Designing a helical minibinder for a yeast glutaredoxin domain

The surface this binder covers belongs to a glutaredoxin domain-containing protein from the yeast family Saccharomycetaceae. It is built mainly from loops and helices, with a tryptophan and a proline offering nonpolar rings among many charged side chains. The binder has 92 residues and faces this surface with two helices.

Target sequence: MSTVADYELKAKELISSNKFFQLIANWCPDCQYTNSILTKFDVLQRFKTLDIGDLPKDEQETWRVAFKNVTGSRNLPTIFIDGRIWATETEIHNCEDGNVLPAKFKEAGLL

Starting binder sequence: GKIARKLKILKTIINVALDIIQAIIDYFETKKELKQNKEKFKAALESGDLSIDEFQKYIDAIIMNIKELKNLPGKIKRHIEFLAKLLAKLAQ

All structures here, and every verdict on whether a mutation helps or harms binding, are computed rather than measured. Each design is made from the parent sequence, meaning the best one so far.

What happens when N15H and L45A in the first helix are combined with H79F in the second?

Prediction: The design is far less likely to bind, by the model. In the parent, binder Asn15 rests against target Trp27, while binder His79 lies against target Pro29 and Asp30 and hydrogen-bonds to the latter. Binder Leu45 has no lasting contact. The variant cannot be placed reliably, so its new contacts are unknown and no single mutation can be blamed.

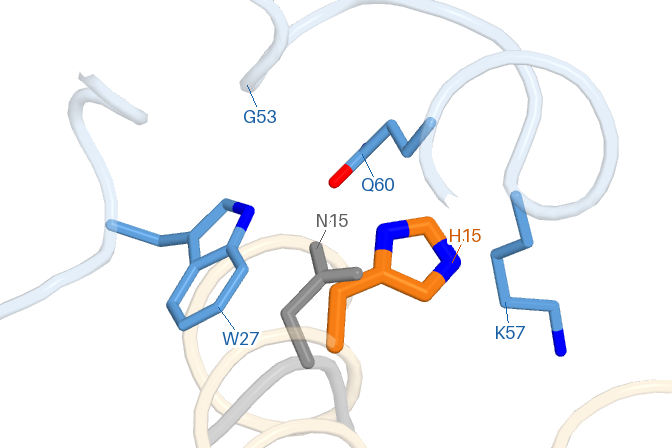
N15H laid onto the parent's pose, with the old side chain gray, the new one orange, and target residues including Trp27 and Lys57 blue. In every panel, a dashed line is a polar contact in that particular model; only those that persist from model to model count as bonds in the text.

How does F82V, in the second helix, fare alone?

Prediction: It is predicted to be severely damaging. Binder Phe82 sits against target Pro29, and with valine no dependable binding arrangement emerges. Aromatic faces pair well with proline rings, and a short, branched side chain probably cannot supply that surface.

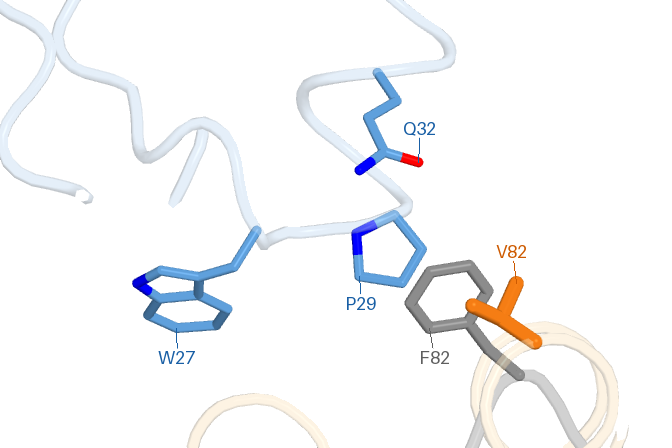
F82V beside target Trp27, Pro29 and Gln32.

What about N15E, H79L and F82K together?

Prediction: This design comes out behind in the prediction. It replaces binder residues that meet target Trp27, Pro29 and Asp30, and its placement is uncertain. Putting charges beside nonpolar rings may be costly, though the contacts do not explain why the setback is milder than with F82V.

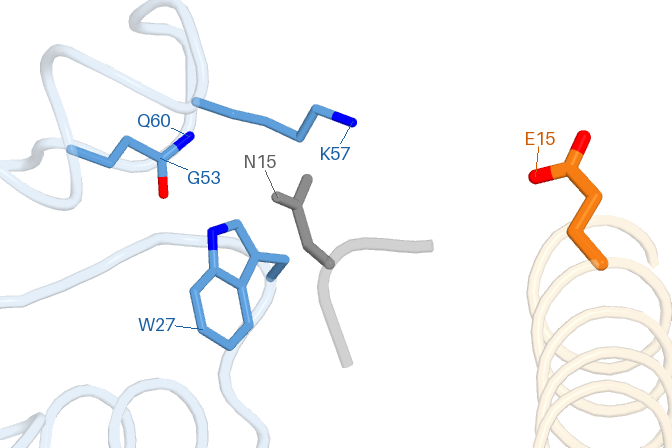
N15E overlaid on the parent's pose, near target Trp27, Lys57 and Gln60.

Where do D19S, K75I and R78M take the binder?

Prediction: The predicted effect is strongly negative. In the parent, binder Asp19 touches target Trp27 and forms a salt bridge with target Arg64. Binder Lys75 pairs with target Asp30 and hydrogen-bonds to target Asn75, and binder Arg78 pairs with target Glu89. The neutral replacements cannot form salt bridges, which may be why no convincing complex results, although the losses need not matter equally.

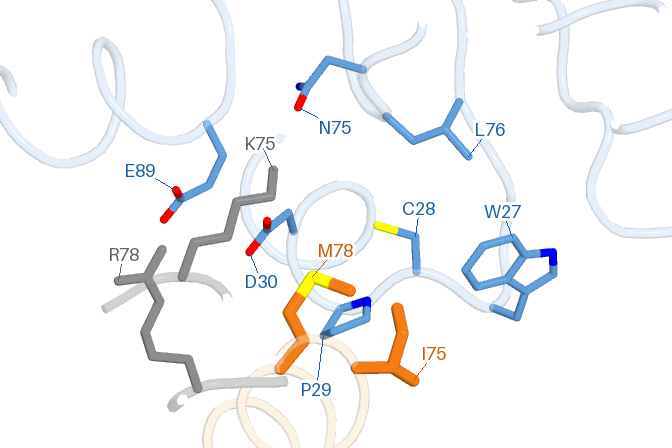
K75I and R78M overlaid on the parent's pose, near target Asp30, Asn75 and Glu89.

What follows from T12V, E39K and H79S?

Prediction: The design underperforms badly in silico and finds no settled position. Binder Thr12 normally leans on target Trp27, binder Glu39 makes no consistent contact, and binder His79 meets target Pro29 and Asp30. This combination cannot separate their contributions.

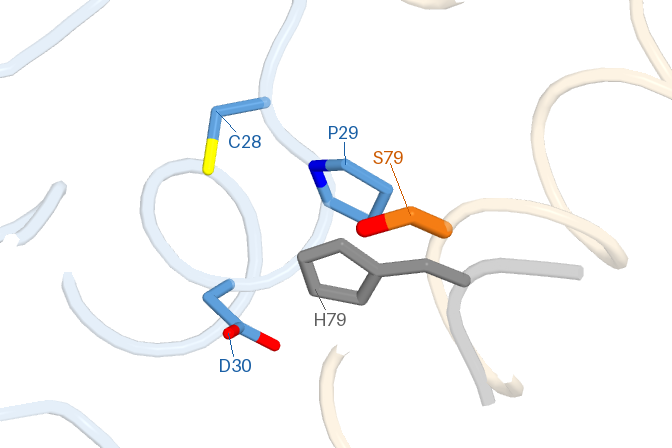
H79S near target Cys28, Pro29 and Asp30.

And what does H79S do by itself?

Prediction: It too is predicted to be highly damaging, so this mutation alone suffices for a large loss. No trustworthy complex is obtained. Serine can hydrogen-bond, but is probably too small to reach target Asp30 while covering Pro29 as the histidine ring does.

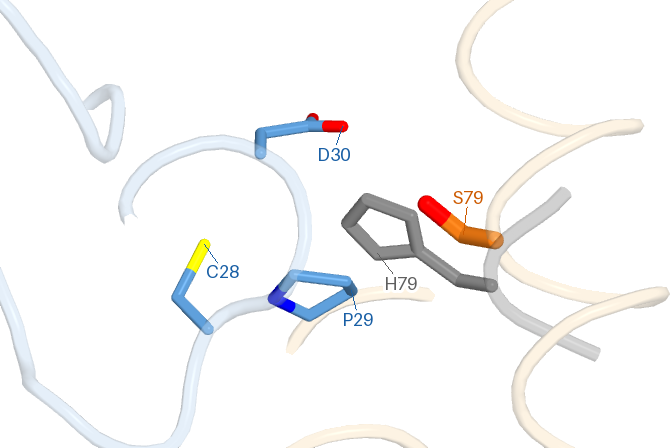
The single mutation H79S, with target Pro29 and Asp30.

How does the second helix respond to K75Y?

Prediction: The design is less likely to bind, by the model. Binder Lys75 engages target Asp30 and Asn75, whereas the tyrosine cannot be located with confidence. A bulky, neutral ring is presumably a poor substitute for a flexible, positive side chain beside an aspartate.

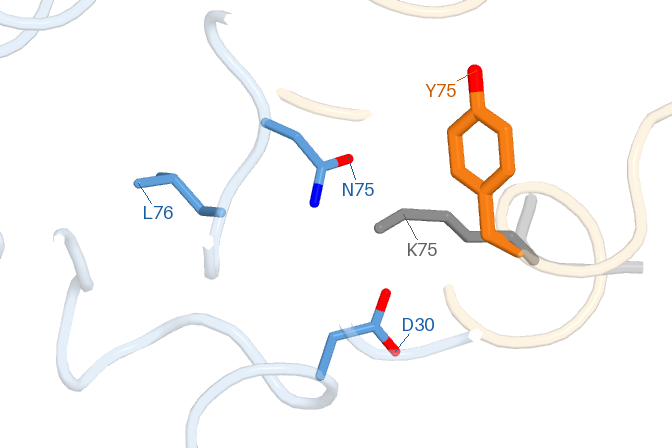
K75Y beside target Asp30, Asn75 and Leu76.

What if the mutation is F82L?

Prediction: It comes out far behind in the prediction, without a well-defined binding mode. Leucine is larger than valine and also hydrophobic, yet neither replaces binder Phe82. This suggests that target Pro29 favors the broad, flat phenyl ring over nonpolar bulk in general.

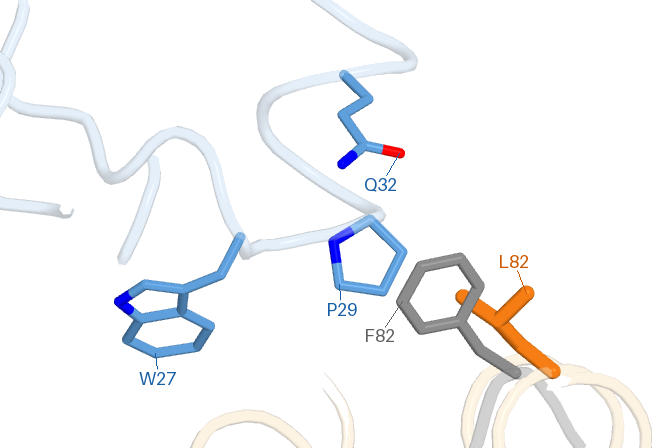
F82L with target Trp27, Pro29 and Gln32.

How do K11N, R78H and F82H work together?

Prediction: Their predicted effect is sharply negative. The parent's Lys11 and Arg78 form salt bridges with target Asp54 and Glu89, respectively, and its Phe82 covers target Pro29. Histidine keeps a ring at position 82, though a smaller, more polar one. With no reliable structure for the variant, the cause stays unresolved.

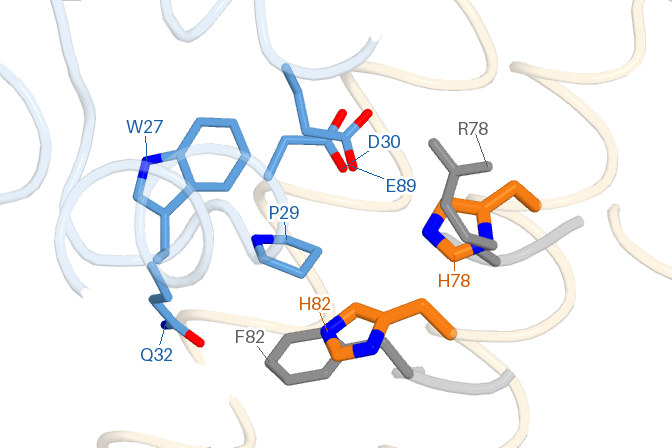
F82H and R78H near target Pro29, Asp30 and Glu89.

What does K89E, a charge reversal near the end of the second helix, bring?

Prediction: It is predicted to be advantageous, and K89E is carried into the parent sequence. Neither lysine nor glutamate at binder position 89 touches the target consistently, so direct contacts do not explain the gain. An altered charge balance along this lysine-rich stretch of helix is one possibility.

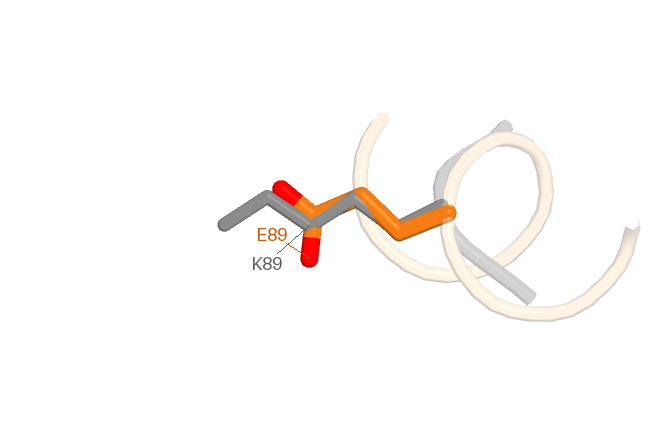
K89E, with no target residue close enough to draw.

On this new parent, what comes of T12F, D19P and K75R?

Prediction: The design underperforms heavily in silico, and its position on the target is unclear. The parent's Thr12 and Asp19 lie against target Trp27, with Asp19 also pairing with target Arg64. Its Lys75 now bridges target Asp30 and Glu89 and hydrogen-bonds to the backbone of target Leu76. Proline could distort the first helix, while the larger phenylalanine and arginine may fit poorly.

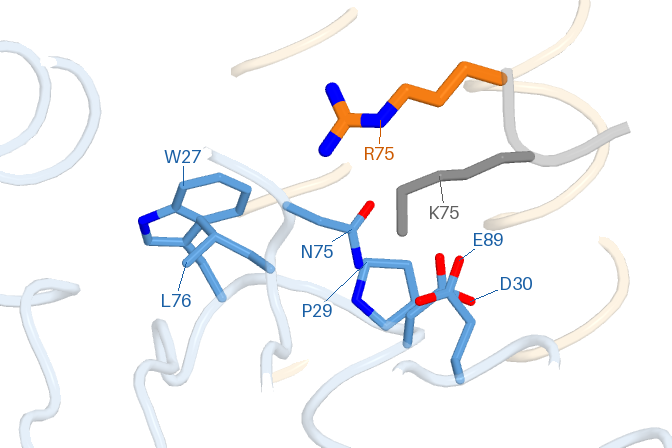
K75R overlaid on the parent's pose, near target Asp30, Leu76 and Glu89.

How does K85E, another reversal on the second helix, compare?

Prediction: The predicted effect is negative. Binder position 85 has no persistent contact before or after, but the interface shifts elsewhere. Binder Lys75 trades its hydrogen bond to the target Leu76 backbone for one to target Asn75 and loses its salt bridge to target Glu89, while binder Arg78 loses its bridge to target Asp30. The cost may therefore be indirect.

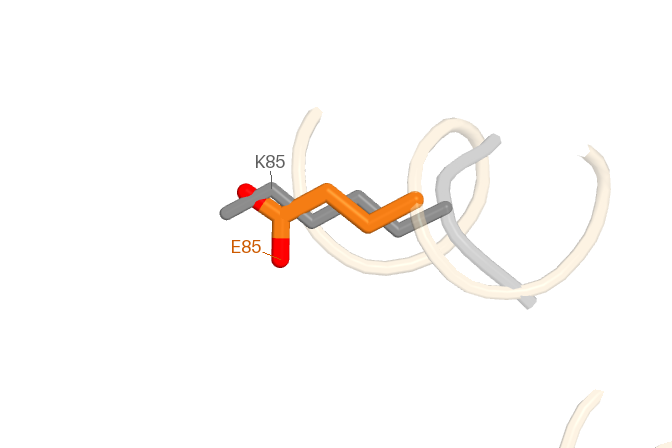
K85E, with no target residue within drawing range.

What is the result of A17L and D26Y in the first helix, with R78H in the second?

Prediction: This design greatly outperforms the parent in silico, and all three mutations join the parent sequence. Binder Asp26 only grazes target Arg74, whereas Tyr26 lies against target Lys68 and Arg74 and hydrogen-bonds to that lysine. Tyrosine suits such a site, offering a ring for long side chains to rest on and a hydroxyl for their polar tips. New salt bridges also link binder Glu33 to target Lys68 and binder Lys67 to target Glu91.

Binder position 17 has no regular contact either way, and His78 gives up the arginine's bridges to target Asp30 and Glu89, so those appear dispensable here. Tyr26 is a plausible contributor, but no design isolates it.

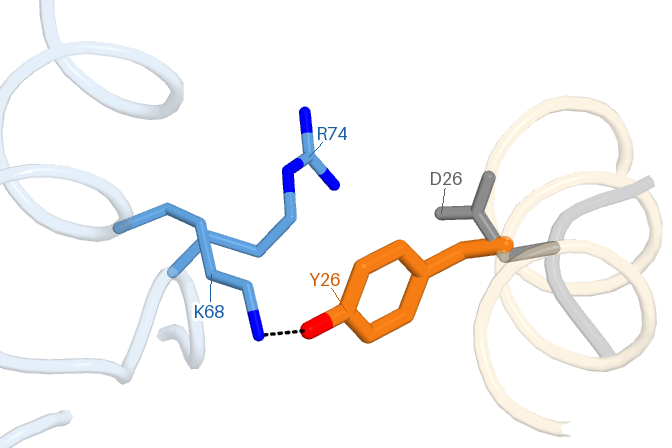
D26Y with target Lys68 and Arg74.

What difference does L45K make in the first helix?

Prediction: It is predicted to be tolerated, finishing about level with the parent, and is not carried forward. Neither side chain holds a target contact, which may explain the indifference. Binder Tyr26 no longer rests against target Lys68, with little apparent consequence.

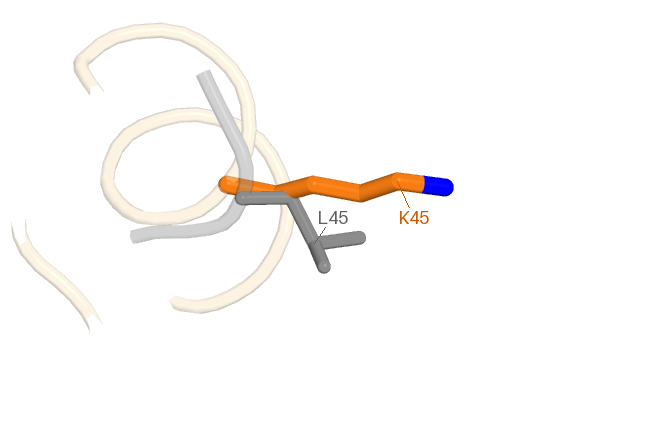
L45K, with no target residue near enough to show.

How does the binder take N65Q, E68A and F82K, all in the second helix?

Prediction: It comes out far behind in the prediction and sits differently on the target. Binder position 65 goes from brushing target Lys68 to hydrogen-bonding with the backbone of target Gly72. The faint contacts of binder position 68 move from target Lys68, Gly72 and Ser73 to Thr88 and Thr90. Binder Lys82 loses the phenylalanine's hold on target Pro29, in keeping with the earlier losses at this position, though the other mutations may contribute.

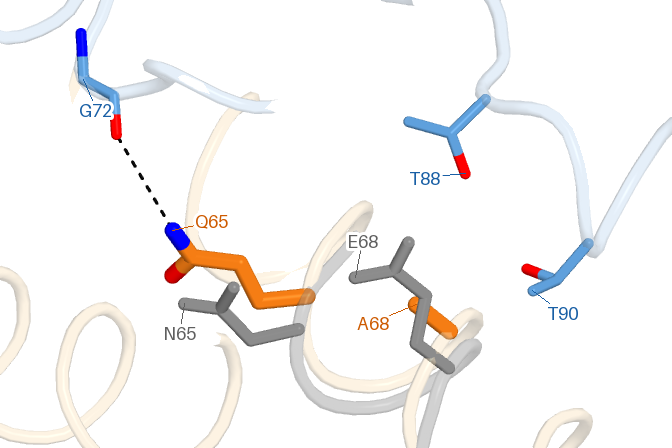
E68A and N65Q near target Gly72, Thr88 and Thr90, with the parent laid onto the new pose.

What do N15H, Y26D and M64Y do as a group?

Prediction: They are predicted to be very damaging, and no credible complex emerges. Binder Asn15 adjoins target Trp27, and binder Met64 only skims target Gly72 and Ile85. Restoring aspartate at position 26 removes the ring that meets target Lys68 and Arg74, a likely cost, but N15H also appears in an earlier unfavorable combination.

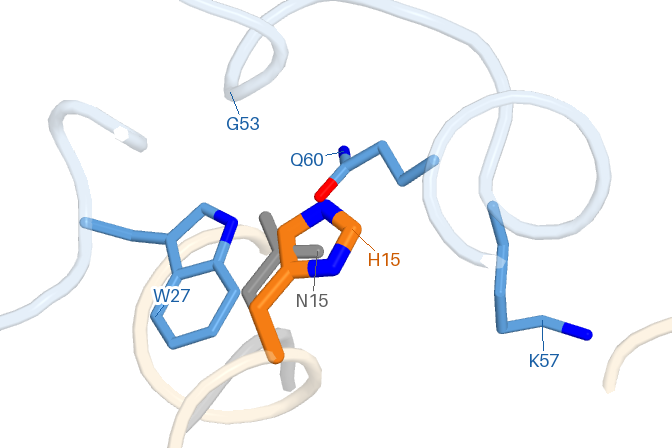
N15H near target Trp27, Lys57 and Gln60.

Where does a design with D19N, Y26Q and K75R land?

Prediction: It is much less likely to bind, by the model. Binder Asn19 still touches target Trp27, but the salt bridge to target Arg64 becomes a hydrogen bond. Binder Gln26 keeps contact with target Arg74 and loses Lys68. Binder Arg75 retains the bridge to target Glu89 and bonds to target Asn75, but releases Asp30 and the Leu76 backbone. Binder His79 also loses its hydrogen bond to target Asp30. Even chemically similar replacements can rearrange a polar network, and these losses may add up.

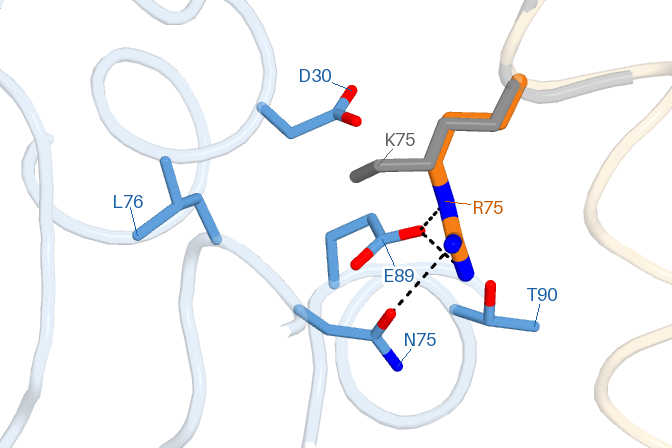
K75R among target Asp30, Asn75, Leu76 and Glu89.

What happens with N15V, E68S and K75N?

Prediction: The predicted effect is strongly negative, with no clear placement on the target. Binder Asn15 borders target Trp27, while binder Glu68 makes only glancing contact. Asparagine at position 75 lacks the length and charge with which lysine spans target Asp30 and Glu89, which probably accounts for part of the decline.

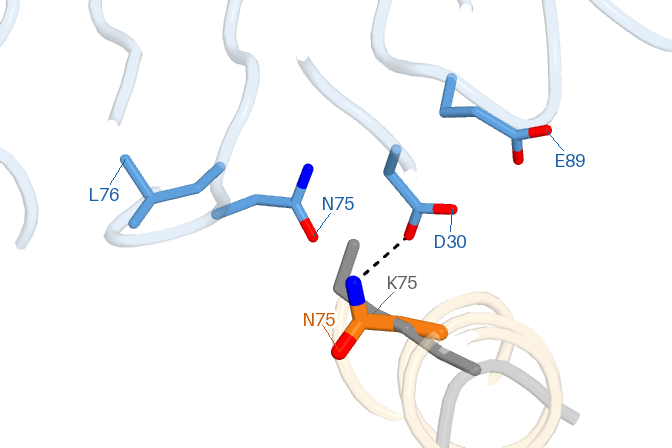
K75N beside target Asp30, Leu76 and Glu89.

How does E33L, in the first helix, fare on its own?

Prediction: It underperforms by a wide margin in silico. Binder Glu33 forms a salt bridge with target Lys68, whereas leucine makes no stable contact. The hydrogen bond from binder Tyr26 to that lysine disappears too, as does the bridge from binder Lys75 to target Glu89. The glutamate may help hold the wider interface in register.

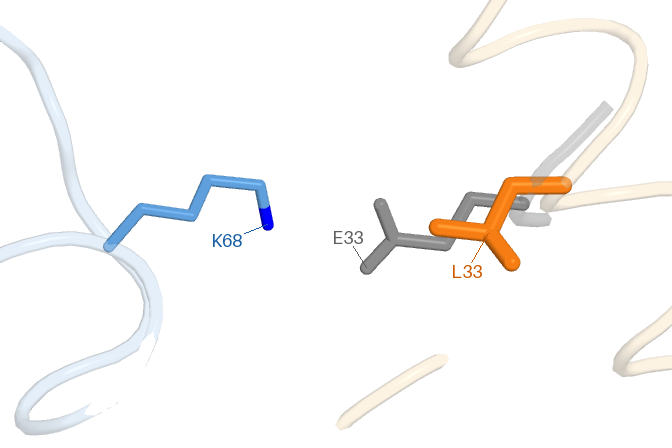
E33L with target Lys68.

The best design overall carries A17L, D26Y, R78H and K89E. It comes out far ahead of the starting binder in the prediction, and its interface is modelled with confidence.

Final binder sequence: GKIARKLKILKTIINVLLDIIQAIIYYFETKKELKQNKEKFKAALESGDLSIDEFQKYIDAIIMNIKELKNLPGKIKHHIEFLAKLLAELAQ

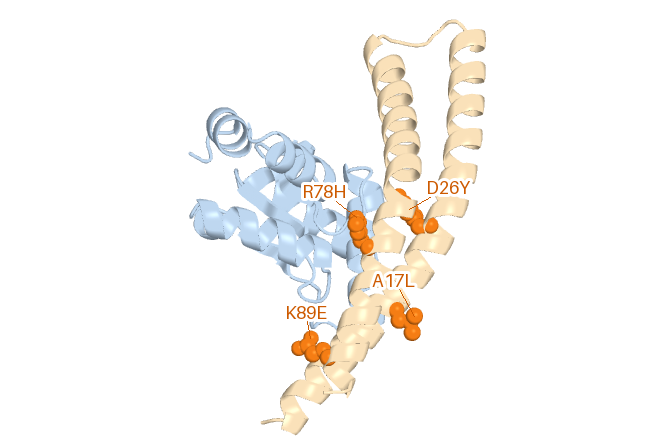
The whole final complex, with the target pale blue, the binder pale orange, and side chains that differ from the start as orange spheres.

On the binder's second helix, the predictions favor phenylalanine at 82 against target Pro29, histidine at 79 to cover that proline and hydrogen-bond to target Asp30, and lysine at 75 to reach target Asp30, Glu89 and the Leu76 backbone. On the first helix, they favor glutamate at 33 opposite target Lys68. Single mutations support each of these choices.

Evidence from combined mutations also favors binder Tyr26 against target Lys68 and Arg74, binder Thr12, Asn15 and Asp19 around target Trp27, and the charges of binder Lys11 and Asp19 opposite target Asp54 and Arg64. Binder Leu18 on target Lys57 and binder Lys67 opposite target Glu91 complete the modelled interface, though neither is tested by mutation.

The predictions argue against replacing the rings at binder positions 79 and 82 with small or aliphatic side chains, and against removing the charges at 33 and 75. Positions outside the interface offer more room but need individual checks, since the same lysine-to-glutamate mutation is favored at binder position 89 and disfavored at 85.